A methionine, with its flexible, sulfur-containing side chain, lies in a largely helical site on the target, a Clp R domain-containing protein from the Terrabacteria group. The binder is a 69-residue helical minibinder. All structures and changes in binding described here come from computation, and none has been measured.

Target sequence: MQEARTSPRMKRVLERAAEIGWVHTGEPFVGTENVLRALVEDQDGIAASVLRELGVTHRIAERLDQIMSSTSYRTPSRTLHVTPPDE

Starting binder sequence: SAAFLLAFSIKELKEIIKAYKAVRKENKRHHDGLKKAGADKKDIREAKDNVDMFARKISIAEKALKIKS

In silico complex, binder last:
């Protein structure tokens, strides 16, 4: 069995999310939308598999790219650490 | 933040929630496997933190879905 599919895969997703954050805002952060974007592009991951089965992976990726590129979203999920009920 | 989730349709939000639940479940099984194997406590804690992170993402997405419903 490939050990990378369990623990290292999640680490890669989070590292990729930080890269996506850097591209859009100039800061490496793990934001809520960035994590979803990284999950969608991780083609062998369970999240992408679920979304692909439902036929929506491309649309969700497009929507995330539009949202993260918009001016109103220049201050993205740095608030990851400020979600009120869960913190 | 929850704000970006409000830009998705009800159908899309339901699918995102399903994907988050699948990821949480996968991380939960990884966490349980590490505990059974007696892995290093740091690794067990990291796996737990990932389970909890996705539990929070599910909760937030379900609140967003409720707002749009």
């Amino acid at each position: 069995m490939q050990e990378a599919r369990t623990s290292p895969r999640m680490k890669r997703v989070l590292e990729r999310a930080a890269e996506i954050g850097w591209v859009h805002t100039g800061e490496p952060f793990v934001g809520t939308e960035n994590v979803l974007r990284a999950l969608v592009e991780d083609q062998d991951g369970i999240a992408a598999s679920v979304l692909r089965e439902l036929g929506v992976t491309h649309r969700i990726a497009e929507r995330l790219d539009q949202i993260m590129s918009s001016t109103s979203y220049r201050t993205p999920s740095r608030t990851l650490h400020v979600t009120p009920p869960d913190e | 933040s929850a704000a970006f989730l409000l830009a998705f349709s009800i159908k899309e939000l339901k699918e995102i929630i399903k994907a988050y639940k699948a990821v949480r479940k996968e991380n939960k099984r990884h966490h349980d496997g590490l505990k059974k194997a007696g892995a290093d406590k740091k690794d067990i804690r990291e796996a737990k933190d990932n389970v909890d992170m996705f539990a929070r993402k599910i909760s937030i997405a379900e609140k967003a879905l409720k707002i749009k419903s």

Each trial makes one substitution in the reference, the best design up to that point, and is compared with it. The starting binder is the first reference.

Trial 1 changes binder Phe4 to Lys in the first helix, where the ring rests against target Thr32, Glu33 and Leu64. The substitution appears highly detrimental to predicted binding. The variant cannot be placed reliably on the target, so its contacts are unknown. A charged, flexible chain probably cannot replace the ring's nonpolar packing, even with a target glutamate nearby.

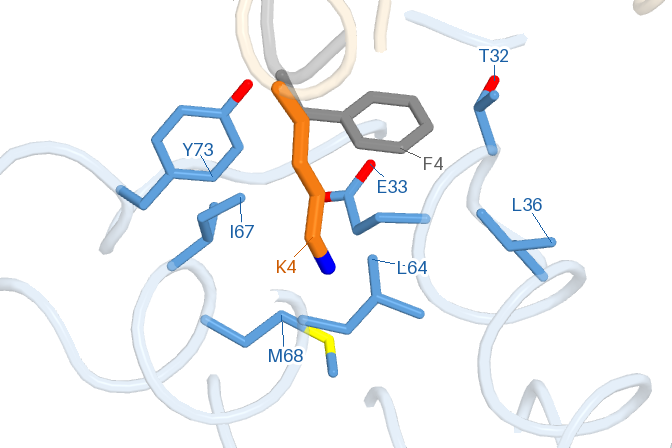
Phe4 to Lys, overlaid on the reference pose, with the old side chain in gray, the new one in orange and target residues, including Thr32, Glu33 and Leu64, in blue. Dashes in these pictures mark polar contacts in a single prediction; some don't hold up in repeat predictions, and the text doesn't count them.

Trial 2 changes binder Glu26 to Phe, at a second-helix position that touches target Ile46. The modelled interface after this substitution is plausibly far less stable. No dependable binding geometry emerges. Although isoleucine might seem a good partner for an aromatic ring, this position may lack room for one or may need a polar group.

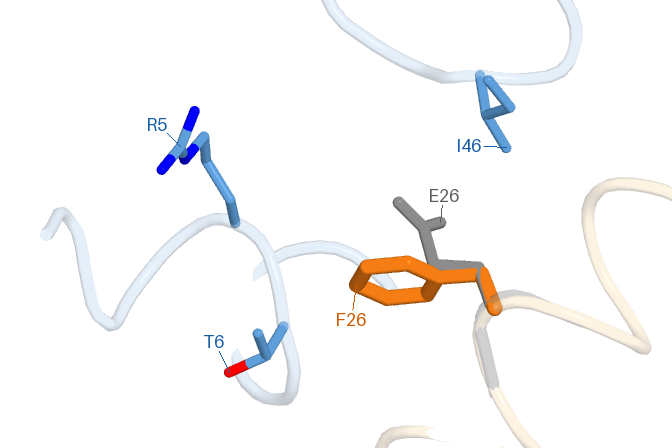
Glu26 to Phe, overlaid on the reference pose beside target Arg5, Thr6 and Ile46.

Trial 3 changes binder Lys18 to Trp in the second helix, where the lysine lies against target Val50. With this substitution, the binder is predicted to end up binding worse. Its position on the target becomes uncertain. The slender hydrocarbon stem of lysine may cover the valine in a way that a bulky indole cannot.

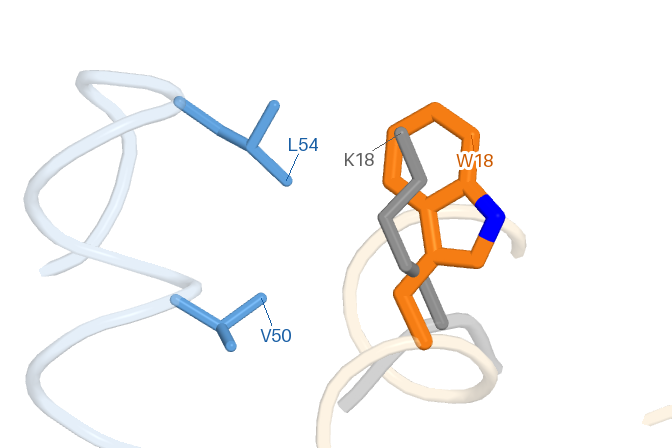
Lys18 to Trp, shown with target Val50 and Leu54.

Trial 4 changes binder His30 to Ile, farther along the second helix, where the histidine meets target Thr6 and Ser7. Assessed against the target, the variant shows essentially no change in computed affinity and is not carried forward. Isoleucine touches the same residues, which suggests that either side chain supplies adequate packing in this design.

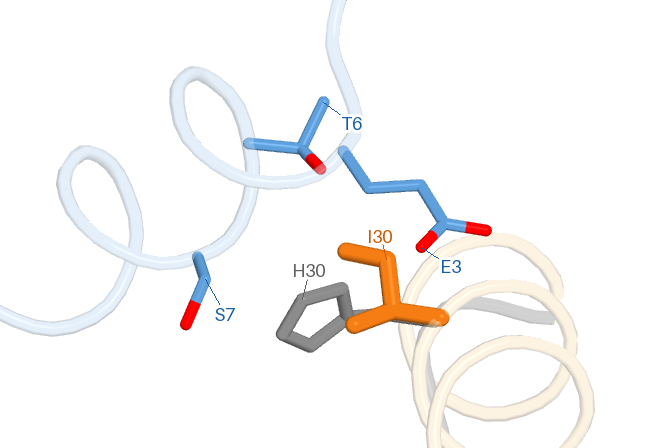
His30 to Ile, shown with target Glu3, Thr6 and Ser7.

Trial 5 changes binder Glu15 to Arg in the second helix, where the glutamate contacts target Leu54 and Val56. If tested, this variant is expected to come out far behind the reference. The prediction settles on no convincing complex. A longer side chain ending in a broad, charged group may be hard to accommodate against this nonpolar patch.

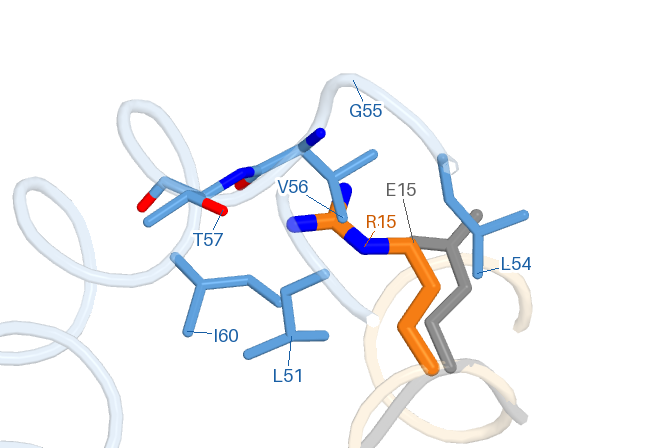
Glu15 to Arg, overlaid on the reference pose near target Leu51, Leu54 and Val56.

Trial 6 changes binder Ala3 to Glu, at a first-helix position with no persistent target contact. The substitution appears inconsequential for predicted binding, and the reference stands. The glutamate also stays free of the target. Elsewhere, binder Leu34 gains contact with target Arg5, while binder Glu46 loses its salt bridge to target Lys11; these shifts may be minor or may offset each other.

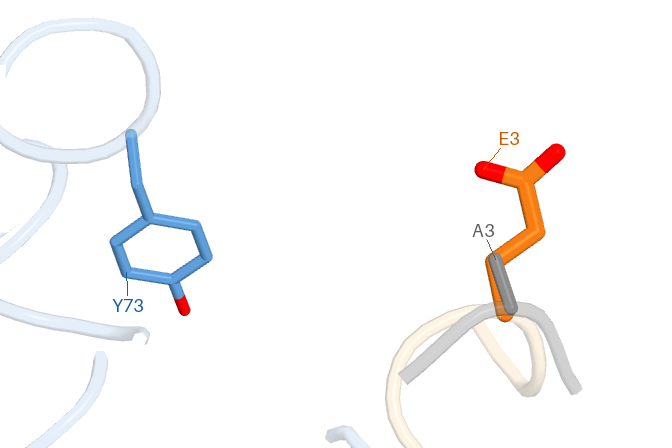
Ala3 to Glu, shown with target Tyr73.

Trial 7 changes binder Phe8 to Ile in the loop after the first helix, where the ring sits against target Ile60, Arg63 and Leu64. The computed interface is plausibly much less stable afterward. The variant has no well-defined placement. Since isoleucine is also hydrophobic, the reach and flat face of phenylalanine probably matter here.

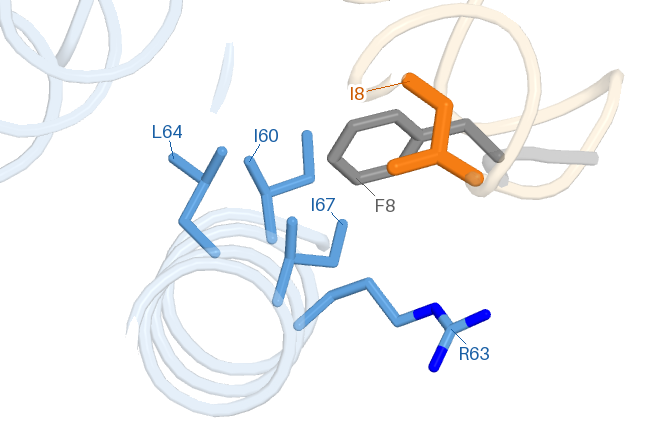
Phe8 to Ile, overlaid on the reference pose with target Ile60, Arg63, Leu64 and Ile67.

Trial 8 changes the binder's own Ile60 to Asp, at a third-helix position without lasting target contact. Here the binder ends up binding better in the prediction, and the variant becomes the reference. Aspartate makes no lasting contact either, although binder Phe4 now also reaches target Leu36. The contacts at the substituted position do not explain the gain.

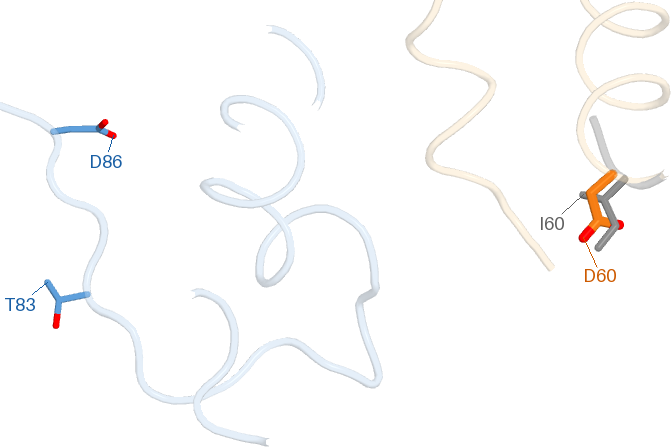
Binder Ile60 to Asp, shown with target Thr83 and Asp86.

Trial 9 changes binder Lys57 to Arg in the third helix, where the lysine leans on target Val35. Modelled against the target, this variant gives no appreciable change in affinity, so lysine stays. Arginine touches target Thr32 instead. Both side chains are long and positive, and they seem to offer contacts of similar value.

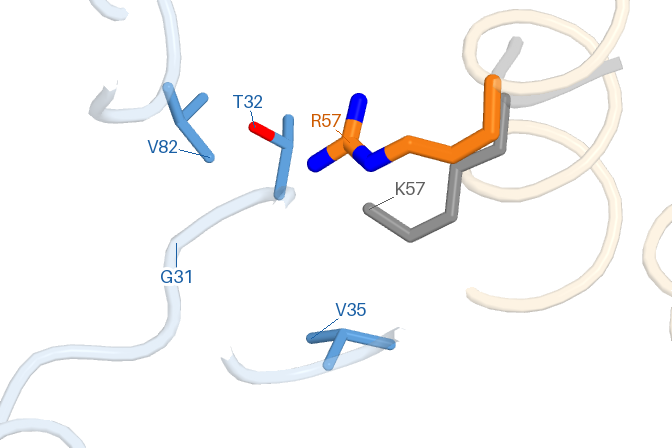
Lys57 to Arg, shown with target Gly31, Thr32, Val35 and Val82.

Trial 10 changes binder Asn27 to Asp in the second helix, where the asparagine only grazes target Met10. In a test, the variant would be expected to finish level with the reference, and it is not retained. Aspartate is similar in size and makes the same marginal contact, perhaps too slight for the added charge to matter.

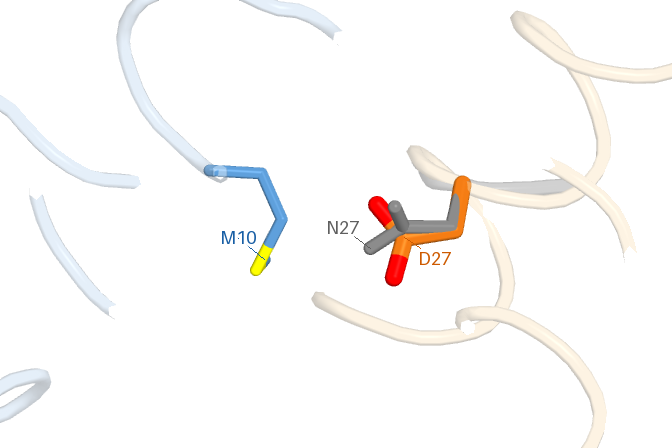
Asn27 to Asp, shown with target Met10.

Trial 11 changes binder Phe4 to His. In the current reference, the phenyl ring contacts target Thr32, Glu33, Leu36, Leu64 and Ile67. The substitution appears detrimental to computed binding. Histidine touches only target Glu33 and Tyr73. Binder Leu5 and Tyr20 gain contact with target Thr32, and Tyr20 hydrogen bonds to its backbone, but this apparently fails to offset the lost packing against the leucines and isoleucine.

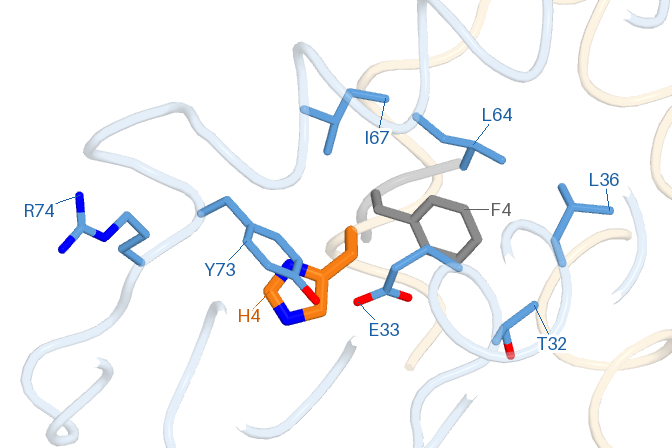
Phe4 to His, shown with target Thr32, Glu33, Leu36, Leu64, Ile67 and Tyr73.

Trial 12 changes binder Phe4 to Lys, now alongside Asp60, removing the ring from the same pocket around target Leu36 and Leu64. The predicted interface after this substitution is plausibly far less stable. As in trial 1, no reliable arrangement is found, consistent with a high cost for placing a charge among nonpolar side chains.

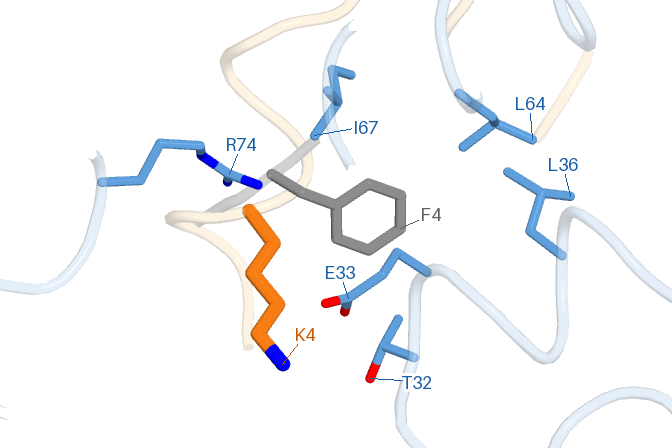
Phe4 to Lys, overlaid on the reference pose with target Glu33, Leu36, Leu64 and Ile67.

Trial 13 changes binder Phe4 to Glu, again replacing the ring that spans target Thr32, Glu33, Leu36, Leu64 and Ile67. With glutamate, the binder is predicted to end up binding far worse. The new side chain touches target Glu33 and Tyr73, bringing two negative charges together, while binder Leu5 and Tyr20 engage target Thr32 as in trial 11. Repulsion from Glu33 probably compounds the loss of hydrophobic packing.

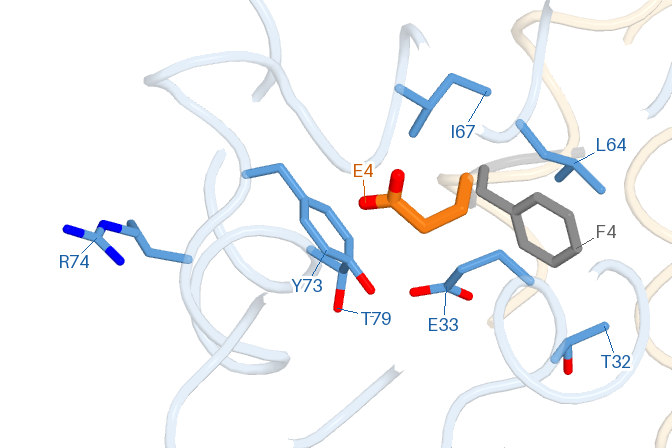
Phe4 to Glu, shown with target Thr32, Glu33, Leu64, Ile67 and Tyr73.

Trial 14 changes binder Asn50 to Tyr in the third helix, where the asparagine contacts target Met10. Evaluated against the target, the variant shows a large gain in predicted affinity and becomes the reference. Tyrosine keeps the Met10 contact and extends to target Ser7 and Leu14. Binder His30 also gains a hydrogen bond to target Ser7, while binder Phe54 loses contact with target Val35. The broad ring likely covers this face of the target helix more fully than a small amide can.

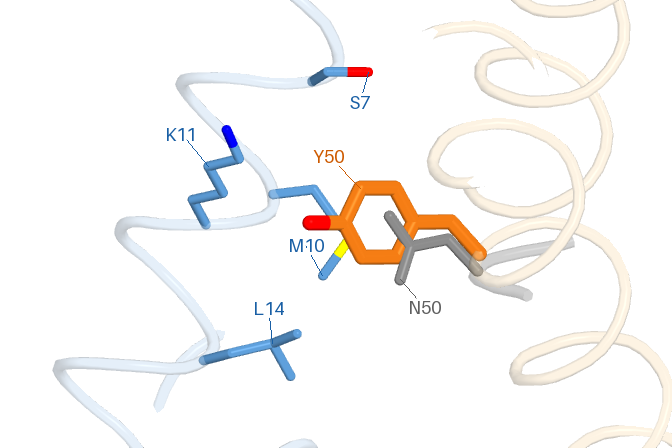
Asn50 to Tyr, shown with target Ser7, Met10, Lys11 and Leu14.

Trial 15 changes binder Glu15 to Ala, shortening the side chain that lies against target Leu54 and Val56. If tested, this variant is expected to come out ahead of the reference, which it therefore replaces. Alanine retains the Leu54 contact. Binder Lys11 now meets target Val56 and binder Glu12 meets target Ile60, although binder Ala7 leaves target Ile67. Together with the arginine result, this suggests that the patch prefers a small, uncharged residue that lets its neighbors settle closer.

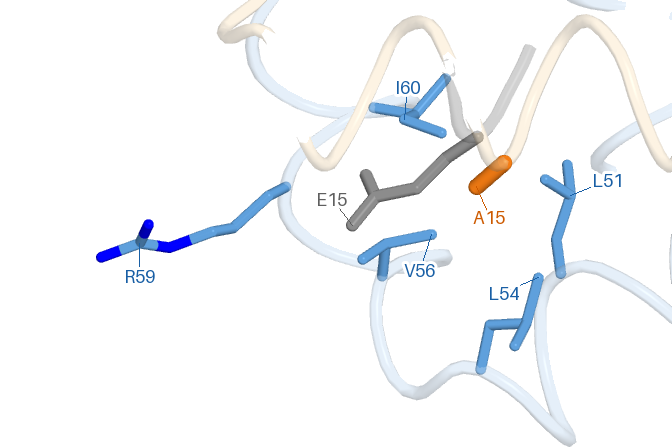
Glu15 to Ala, shown with target Leu51, Leu54, Val56, Arg59 and Ile60.

Trial 16 changes binder Phe4 to Glu in this updated reference, where the ring still contacts target Thr32, Glu33, Leu36, Leu64 and Ile67. The substitution appears detrimental to modelled binding and is not kept. Glutamate touches only the like-charged target Glu33. Binder Leu5, Ala7 and Phe8 gain contacts with target Thr32, Ile67 and Leu36, respectively, but binder Lys11 leaves target Val56 and binder Lys57 loses a hydrogen bond to target Thr32. The penalty is milder than in trial 13, possibly because the rest of the interface now offers more support.

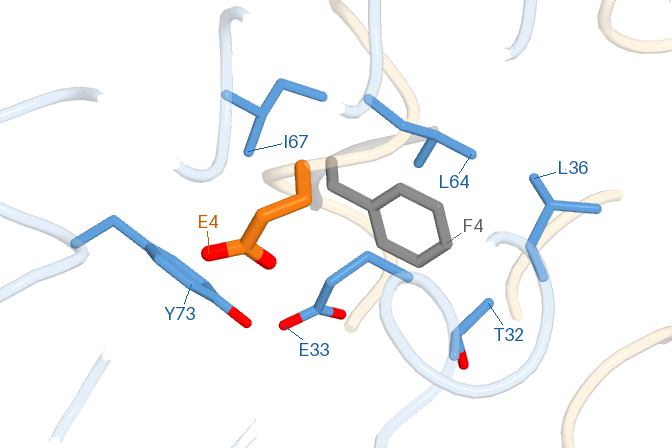
Phe4 to Glu, shown with target Thr32, Glu33, Leu36, Leu64 and Ile67.

The best design overall comes from trial 15 and combines Ile60 to Asp, Asn50 to Tyr and Glu15 to Ala. It is predicted to bind far better than the starting binder, and its interface is modelled with confidence.

Final binder sequence: SAAFLLAFSIKELKAIIKAYKAVRKENKRHHDGLKKAGADKKDIREAKDYVDMFARKISDAEKALKIKS

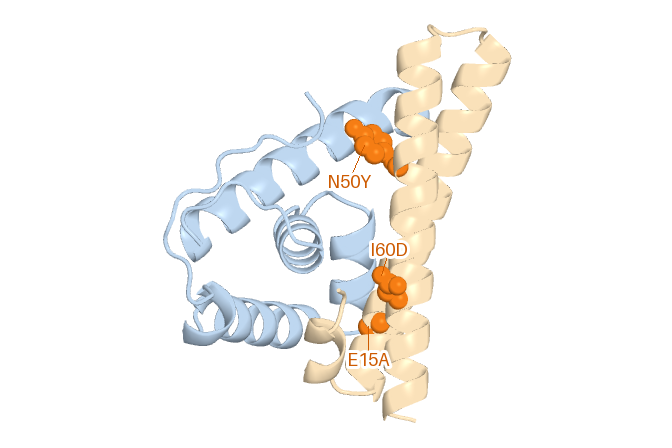
The whole final complex, with the target in pale blue, the binder in pale orange and the side chains that differ from the start as orange spheres.

For this target, the predictions favor aromatic side chains on two patches. Binder Phe4 and Phe8 cover the surface formed by target Leu36, Ile60, Leu64 and Ile67, while binder Tyr50 lies across target Ser7, Met10 and Leu14. Binder Ile16, Ala19, Tyr20, Val23, Met53 and Phe54 add nonpolar packing, although no trial varies them. The predictions also favor a small, nonpolar residue at binder position 15, facing target Leu54, and aspartate over isoleucine at position 60, for reasons that remain unclear.

Polar contacts accompany this packing in the final model, including salt bridges from binder Glu12 to target Arg63 and from binder Glu46 to target Lys11, but their individual worth is not established. Binder positions 3, 27, 30 and 57 each tolerate the one alternative tried, with no predicted benefit. The changes the predictions disfavor are a polar or charged residue at binder position 4, isoleucine in place of the ring at 8, and arginine at 15. Aromatic bulk is not favored everywhere: lysine is preferred to tryptophan at position 18, and glutamate is strongly preferred to phenylalanine at position 26.